Student: An arginine, with its long, positively charged side chain, sits in a helix of our target, a HEPN domain-containing protein from Euryarchaeota. The binder is a 64-residue minibinder.

The target sequence is: MATEVEILLNDAHESLEAARVLLENGFYRDAISRAYYAMFYAASALLRAKGVVTKSHRGVIAKFGLEFVNMGIVEKYYAKALSLAETSRERADYDPTYRPSEEEAESIIEDAERFIERVEKALEELK

The starting binder is: QTIEEEERAALEEAGSENTPQGRKQRLAVLVYFAGLITAHPDEPGAEERMRLIRRLAEEVLNSQ

Modelled complex:
Amino acid sequence: MATEVEILLNDAHESLEAARVLLENGFYRDAISRAYYAMFYAASALLRAKGVVTKSHRGVIAKFGLEFVNMGIVEKYYAKALSLAETSRERADYDPTYRPSEEEAESIIEDAERFIERVEKALEELK
Amino acid sequence: QTIEEEERAALEEAGSENTPQGRKQRLAVLVYFAGLITAHPDEPGAEERMRLIRRLAEEVLNSQ
């Protein structure tokens, strides 16, 4: 039986792969949205490993910052990457005039890759 | 679903009680969000988000 942490990590990796497929097919707004969700699920996995439950996007961002970044466990770079990705996801989902470039989408996907790697490292350190 | 709704949800998750501890937790979230904005003040919507943070902080302080 997979733990909730394992389920969330699997969802993170699946979202990242979906983002790559969307990028390859020219769907940049959707790619950005999936890249954000990859980061969201990874951050949620890390929070759940510490027994922290959050439901909202801003709640995940806040708790990740307060529990890991402000405590010096994870670098500020990753808090900024998560926040930027969430803002970009909001634009992708709700702003019909937002037309991100391939380069913008690729950059956020790269951020999501690094973010998941960092979370996996942090999870290993908690064991 | 709006930015304000998401911010309020984050505050409720941090501390829903109108107690000194609950207010402190909500203010900590707002300070953290302000720090994210000041790191990249040229991002779209930064000024609007900062105004929202100030208003929410005033609401927390006025609820004492």
């Amino acid at each position: 039986m997979a733990t909730e942490v394992e389920i969330l990590l699997n969802d993170a990796h699946e979202s990242l792969e979906a983002a790559r497929v969307l990028l390859e097919n020219g769907f940049y707004r959707d790619a950005i949205s999936r890249a954000y969700y990859a980061m969201f699920y990874a951050a949620s996995a890390l929070l759940r490993a510490k027994g922290v439950v959050t439901k909202s996007h801003r709640g995940v961002i806040a708790k990740f910052g307060l529990e890991f970044v402000n405590m010096g466990i994870v670098e500020k770079y990753y808090a900024k990457a998560l926040s930027l990705a969430e803002t970009s996801r909001e634009r992708a989902d709700y702003d019909p005039t937002y037309r991100p470039s391939e380069e913008e989408a690729e950059s956020i996907i790269e951020d999501a890759e690094r973010f998941i790697e960092r979370v996996e490292k942090a999870l290993e350190e908690l064991k | 679903q709006t930015i304000e709704e998401e911010e309020r949800a984050a505050l409720e998750e941090a501390g829903s009680e109108n107690t000194p501890q609950g207010r402190k937790q909500r203010l900590a979230v707002l300070v953290y969000f302000a720090g994210l904005i000041t790191a990249h003040p040229d991002e779209p919507g930064a000024e609007e988000r900062m105004r929202l943070i100030r208003r929410l902080a005033e609401e927390v302080l006025n609820s004492q």

Tutor: That arginine is the target's Arg58. Every structure and outcome here is an unverified prediction from a model, not a measurement. Mutations are always in the binder, and each mutant is compared with the best design so far. For now that is the start, which has no reliable placement on the target.

Student: What do Phe33 to Glu and Arg49 to Trp do to the strength of the complex?

Tutor: They are predicted to weaken it. The second helix trades an aromatic ring for a charge, and the third does the reverse. Neither design docks convincingly, so contacts offer no explanation.

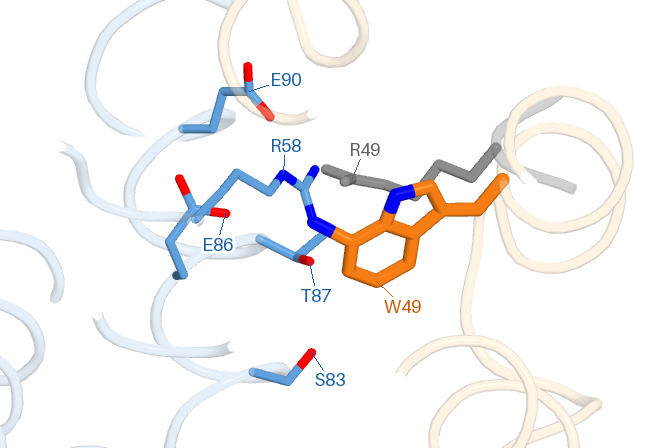
Arg49 to Trp near the target's Arg58, Glu86 and Glu90, with the old side chain gray, the new one orange and target residues blue. Here and below, any dashes link polar atoms that lie close in one sampled model; some don't hold up in repeat predictions, and the text doesn't count them.

Student: What's the effect of Glu6 to Asp on binding?

Tutor: Neutral, the model says. The shorter acid, in the first helix, rests against the target's Arg58 but also lies near its Glu86 and Glu90, where repulsion may offset any benefit. We keep the start.

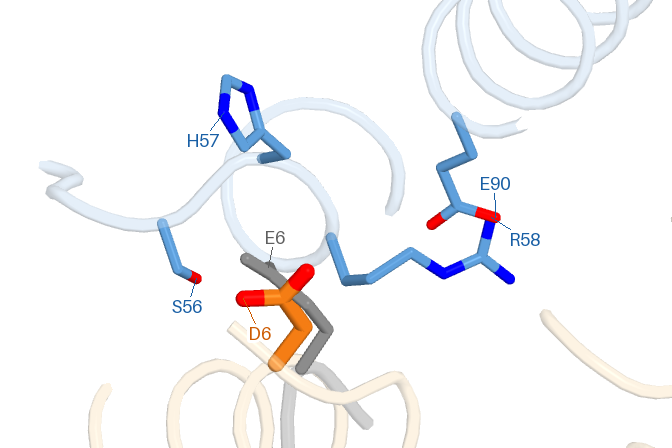
Glu6 to Asp, with the target's Arg58 and Glu90.

Student: Is Glu6 to Leu with Val29 to Ala a downgrade?

Tutor: Yes, a predicted downgrade. It removes a charge from the first helix and trims a hydrophobic side chain in the second. Without a dependable pose, neither can be singled out.

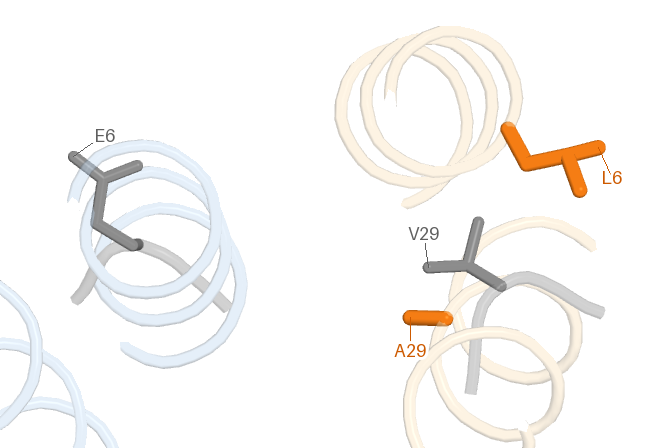
Glu6 to Leu and Val29 to Ala, with the old binder laid onto the new pose and no target residue close enough to draw.

Student: What do Glu7 to Asp and Ala14 to Gly do to the complex?

Tutor: They are expected to weaken it. Both are in the first helix, and the binder's placement remains uncertain. Glycine tends to loosen helices, but this pair alone cannot show which mutation hurts.

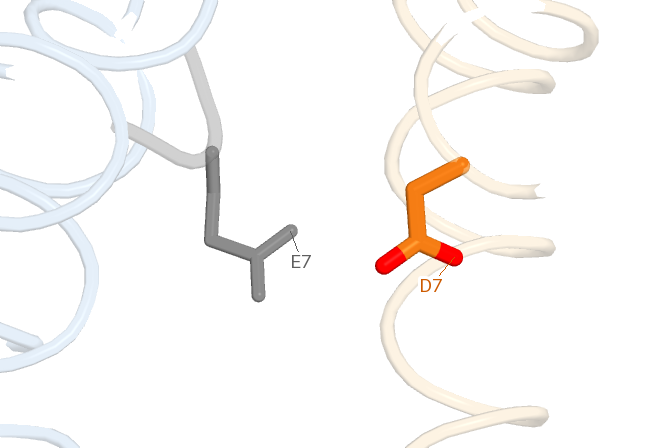
Glu7 to Asp, with the old binder laid onto the new pose and no target residue close enough to draw.

Student: How does Tyr32 to Val affect binding?

Tutor: Negatively, in the prediction. Valine offers less surface than a ring and suits the second helix less well, though with no settled pose that is only a guess.

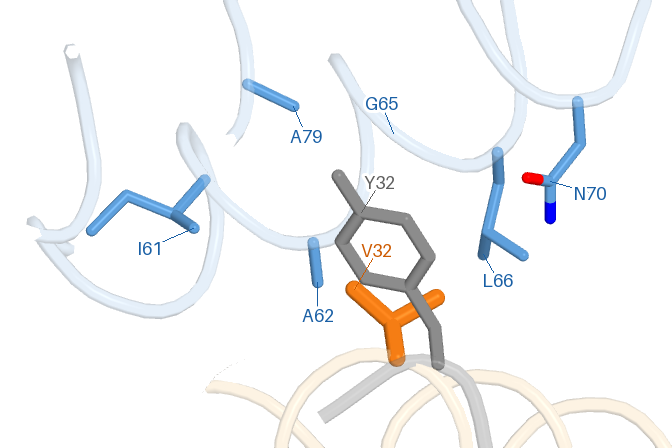
Tyr32 to Val, with the target's Ile61, Ala62 and Gly65.

Student: Should Glu7 to Asp alone count as a downgrade?

Tutor: No, a predicted upgrade, and it becomes the best design so far. The binder now has a credible pose, with Asp7 forming a salt bridge to the target's Arg58. The shorter acid may hold its charge at a better distance. This also points to Gly14 as the liability in the earlier pair.

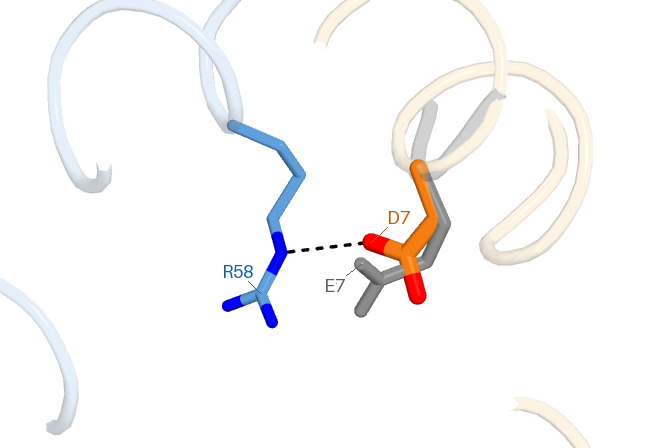
Glu7 to Asp, with the target's Arg58.

Student: What does Val29 to Ile do to the strength of the complex?

Tutor: Nothing notable is predicted. Either side chain lies against the target's Ala62. The binder's Glu6 leaves Arg58 for a salt bridge with the target's Arg89, and its Glu13 gains a hydrogen bond to Thr54, without net benefit. Val29 stays.

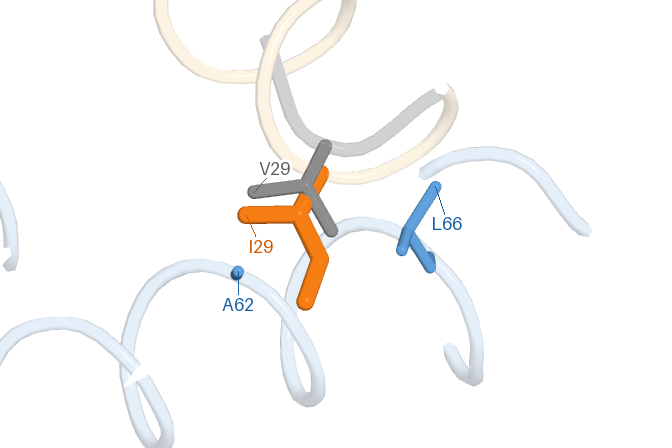
Val29 to Ile, with the target's Ala62 and Leu66.

Student: And the effect of Tyr32 to Phe with Arg49 to Ser?

Tutor: Strongly negative, by the model, and the pose becomes uncertain. Tyr32 had covered the target's Ile61, Ala62 and Gly65. Arg49 had formed salt bridges with its Glu86 and Glu90, despite sitting near the like-charged Arg58. Serine cannot replace those bridges, a plausible cause, though both mutations come together.

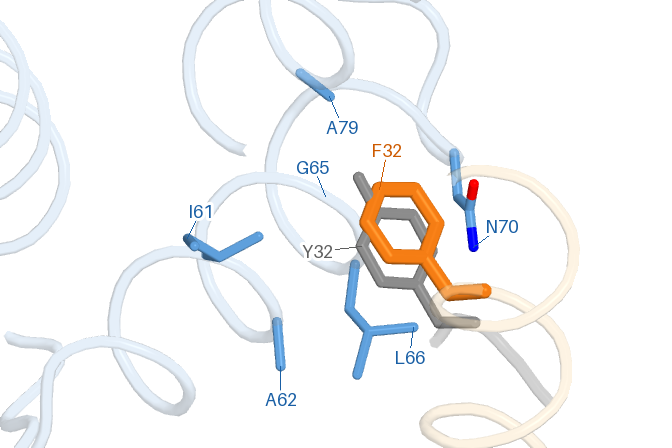
Tyr32 to Phe, with the target's Ile61, Ala62 and Gly65.

Student: Would Ala39 to Arg with Glu43 to Pro be a downgrade?

Tutor: Yes, a large predicted one, with no trustworthy pose. Ala39, in the second helix, only grazed the target's Lys80, and Glu43, in the following loop, brushed Leu84 and Thr87. Arginine might repel that lysine, or proline might distort the loop.

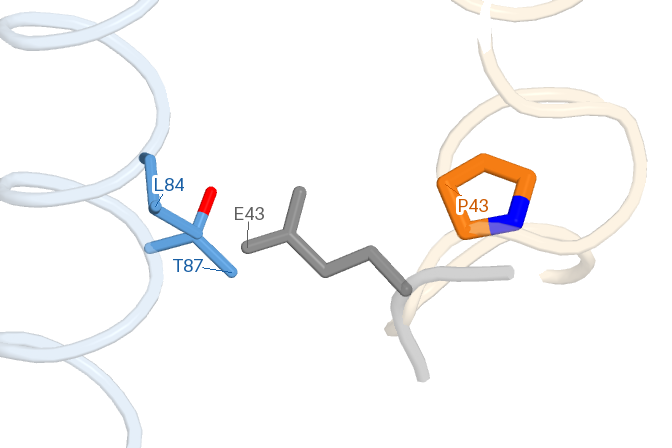
Glu43 to Pro, with the mutant laid onto the earlier pose by the target's Leu84 and Thr87.

Student: What do Ile3 to Met and Pro44 to Val do to the complex?

Tutor: They weaken it greatly in the model, and the docking becomes unreliable. Ile3, in the first helix, hardly reached the target's Glu90, and Pro44 hardly reached its Arg91. Such faint contacts explain little, though proline may help shape the binder's loop.

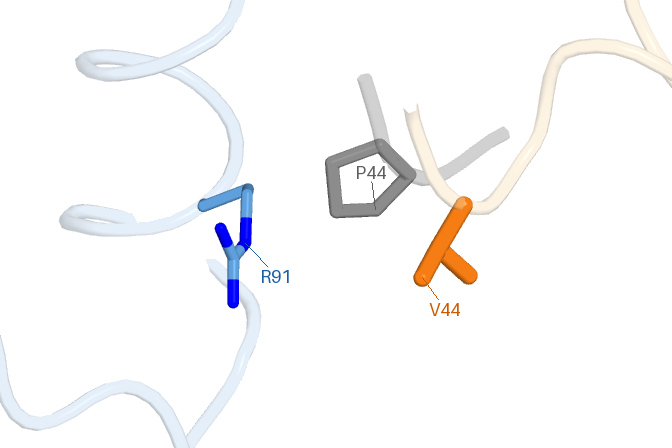
Pro44 to Val, with the mutant laid onto the earlier pose by the target's Arg91.

Student: What's the effect of Glu13 to Asp, Tyr32 to Phe and His40 to Met?

Tutor: Positive, as predicted, so all three carry forward. In the loop, Met40 rests on the target's Lys80, where histidine only skimmed Lys80 and Leu84. Methionine suits the hydrocarbon stem of a lysine. Asp13, in the first helix, keeps touching the target's Thr54 but swaps hydrogen bonds with Ser56 for one to the Lys55 backbone. Phe32 retains only Gly65 of tyrosine's partners.

Elsewhere, the binder's Ala28 meets Leu66, and its Leu36 moves from Ser83 to Ala79 and Lys80. No single mutation earns the credit, but Phe32 is tolerated here, which casts suspicion on Ser49 earlier.

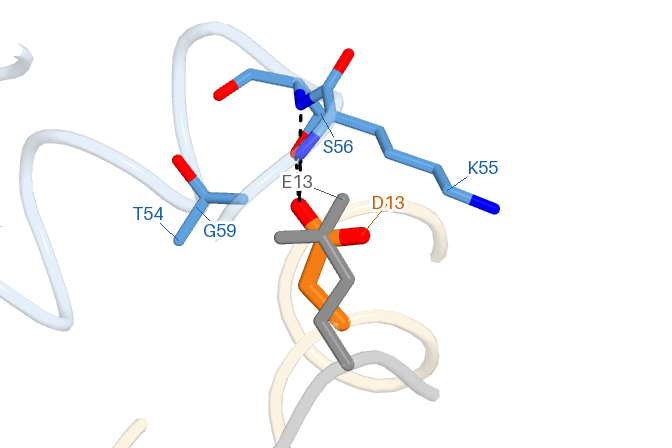
Glu13 to Asp, with the target's Thr54, Lys55 and Ser56.

Student: Is Ala14 to Ser with Met40 to Tyr a downgrade?

Tutor: Yes, a steep one by prediction. Residue 14 still just brushes the target's Lys63, and Tyr40 still lies on Lys80, but the binder's Ala28 loses Leu66. Perhaps the rigid ring shifts the binder or serine loosens its helix; the contacts don't settle it.

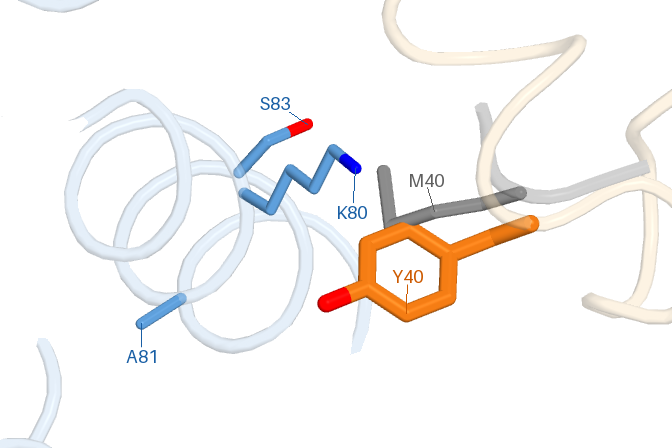
Met40 to Tyr, with the target's Lys80, Ala81 and Ser83.

Student: What do Ile3 to Tyr and Asp13 to Glu do to the strength of the complex?

Tutor: They are predicted to strengthen it, and both are kept. Tyr3 lies against the target's Glu90, which isoleucine scarcely reached. The restored Glu13 hydrogen-bonds to the backbone of Lys55 and Ser56 and to the Ser56 side chain, so its extra length seems to suit that target loop. The binder's Phe32 also gains Ala79, while its Arg49 loses the bridge to Glu90. Either mutation could drive the gain.

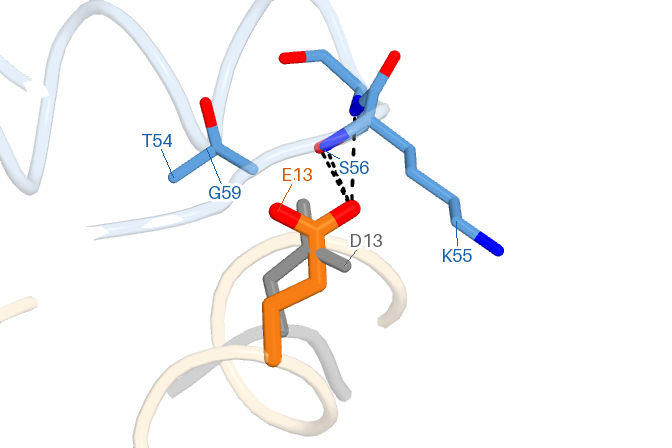
Asp13 to Glu, with the target's Thr54, Lys55 and Ser56.

Student: How do Phe33 to Ile and Glu43 to Asp affect binding?

Tutor: Very negatively, the model suggests, leaving no firm pose. Phe33 had lain across the target's Arg58 and Ala62, and Glu43 against Leu84. Isoleucine lacks a flat face for the arginine, and aspartate has less reach, so both are suspects.

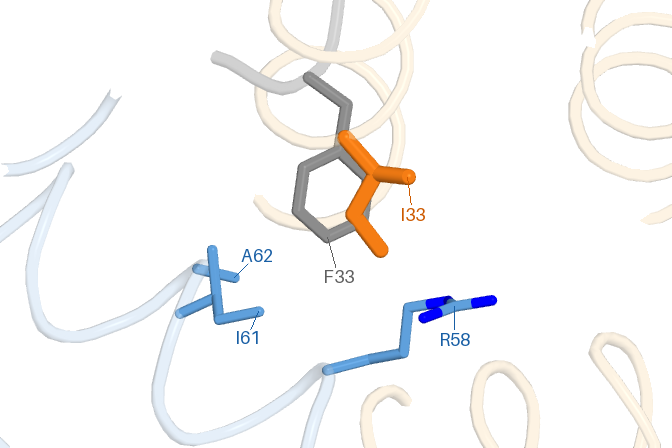
Phe33 to Ile, with the target's Arg58, Ile61 and Ala62.

Student: Should Asp7 to Glu with Glu43 to Ser be considered a downgrade?

Tutor: Yes, a major predicted downgrade. Glu7 still bridges to the target's Arg58, but Ser43 loses Leu84 and finds no lasting partner. New contacts from the binder's Tyr3 to Arg58 and Pro44 to Arg91 don't compensate. The lost packing may matter, but this also undoes a helpful mutation at position 7.

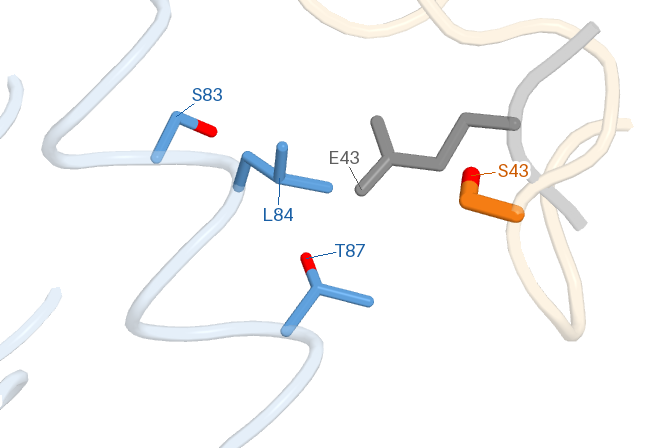
Glu43 to Ser, with the target's Ser83, Leu84 and Thr87.

Student: What do Phe32 to Leu and Leu36 to Lys do to the complex?

Tutor: They are expected to weaken it severely, and the binder has no clear placement. Phe32 had spanned the target's Gly65, Val69 and Ala79, while Leu36, a helical turn away, met Ala79 and Lys80. Leucine may cover that patch less fully, and lysine brings a positive charge to a largely nonpolar spot beside Lys80.

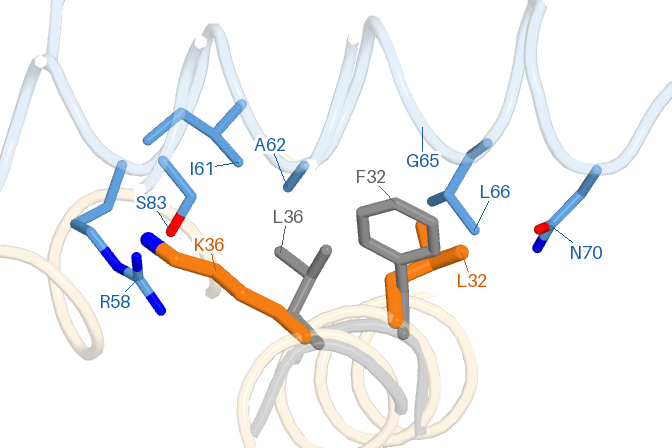
Leu36 to Lys and Phe32 to Leu, with the mutant laid onto the earlier pose by the target's Ile61, Gly65 and Ser83.

Student: What's the effect of Phe33 to Tyr or two?

Tutor: Sharply negative, in the prediction. The ring still lies on the target's Arg58 and Ala62 and adds a hydrogen bond to the Arg58 backbone, while the binder's Arg49 regains its bridge to Glu90. However, its Glu13 loses the bond to the Ser56 side chain, and its Phe32 loses Val69. Accommodating the hydroxyl probably nudges the binder out of its fit, so an added hydrogen bond need not help.

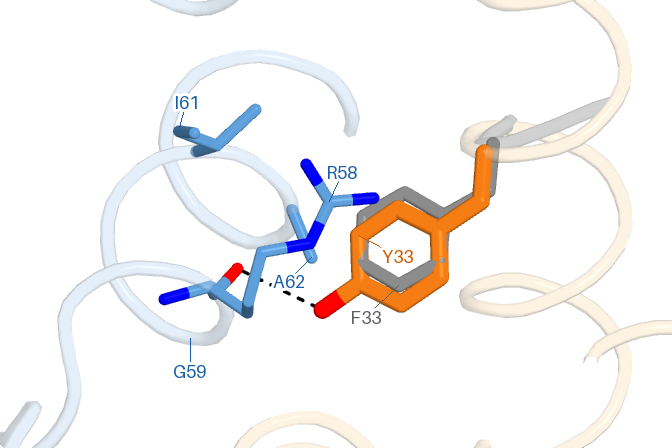
Phe33 to Tyr, with the target's Arg58, Gly59, Ile61 and Ala62.

Student: Is Tyr3 to Trp with Leu36 to Ile a downgrade?

Tutor: Yes, a large one as modelled. Trp3 hydrogen-bonds to the target's Glu90, where tyrosine had packed. Ile36 touches Ser83 in place of Ala79 and Lys80. Isoleucine branches closer to the backbone and may fit that patch poorly, though tryptophan could share the blame.

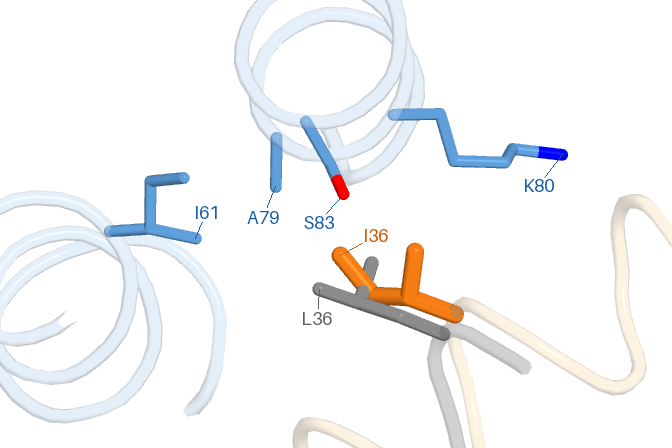
Leu36 to Ile, with the target's Ala79, Lys80 and Ser83.

Student: What do Ile37 to Val and Val60 to Ile do to the strength of the complex?

Tutor: They are predicted to strengthen it, and both are kept. These positions, in the second and third helices, make no persistent contact with the target before or after. The only new feature is the binder's Glu6 approaching the like-charged Glu86, which explains no gain. Better packing within the binder is a possibility.

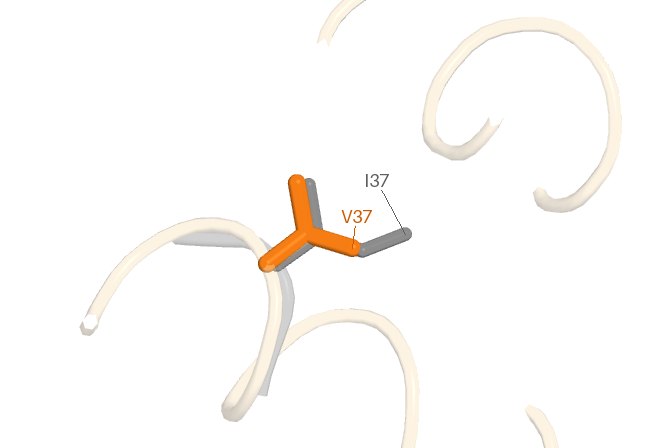
Ile37 to Val, with no target residue close enough to draw.

Student: Which design comes out best overall?

Tutor: That last mutant, which is predicted to be far better than the start and has a well-defined interface. It carries Tyr3, Asp7, Phe32, Val37, Met40 and Ile60, with the original Glu13 restored.

Its sequence is: QTYEEEDRAALEEAGSENTPQGRKQRLAVLVFFAGLVTAMPDEPGAEERMRLIRRLAEEILNSQ

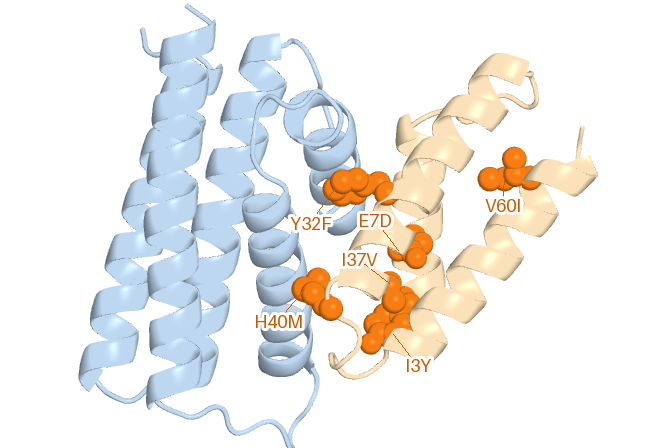
The whole final complex, with the target pale blue, the binder pale orange and side chains that differ from the start as orange spheres.

Student: So what does this target want from a binder?

Tutor: The predictions favor surrounding the target's Arg58 with a short acid at binder position 7, a plain phenylalanine at 33, and packing from Glu6 and Ala10. They also favor a glutamate at 13, long enough to hydrogen-bond to the target's loop at Lys55 and Ser56.

Along the binder's second helix and the next loop, they favor nonpolar contact: Ala28 on the target's Leu66, valine or isoleucine at 29 on Ala62, a ring at 32 over Gly65, Val69 and Ala79, and Leu36, Ala39 and Met40 around Lys80. The stem of the binder's Glu43 covers the target's Leu84.

The clearest things to avoid are tyrosine at 33, valine at 32 and glycine at 14. Shortening Glu43, replacing Leu36 or Arg49, and altering the loop's proline pattern also look risky, although each was tried only alongside another mutation.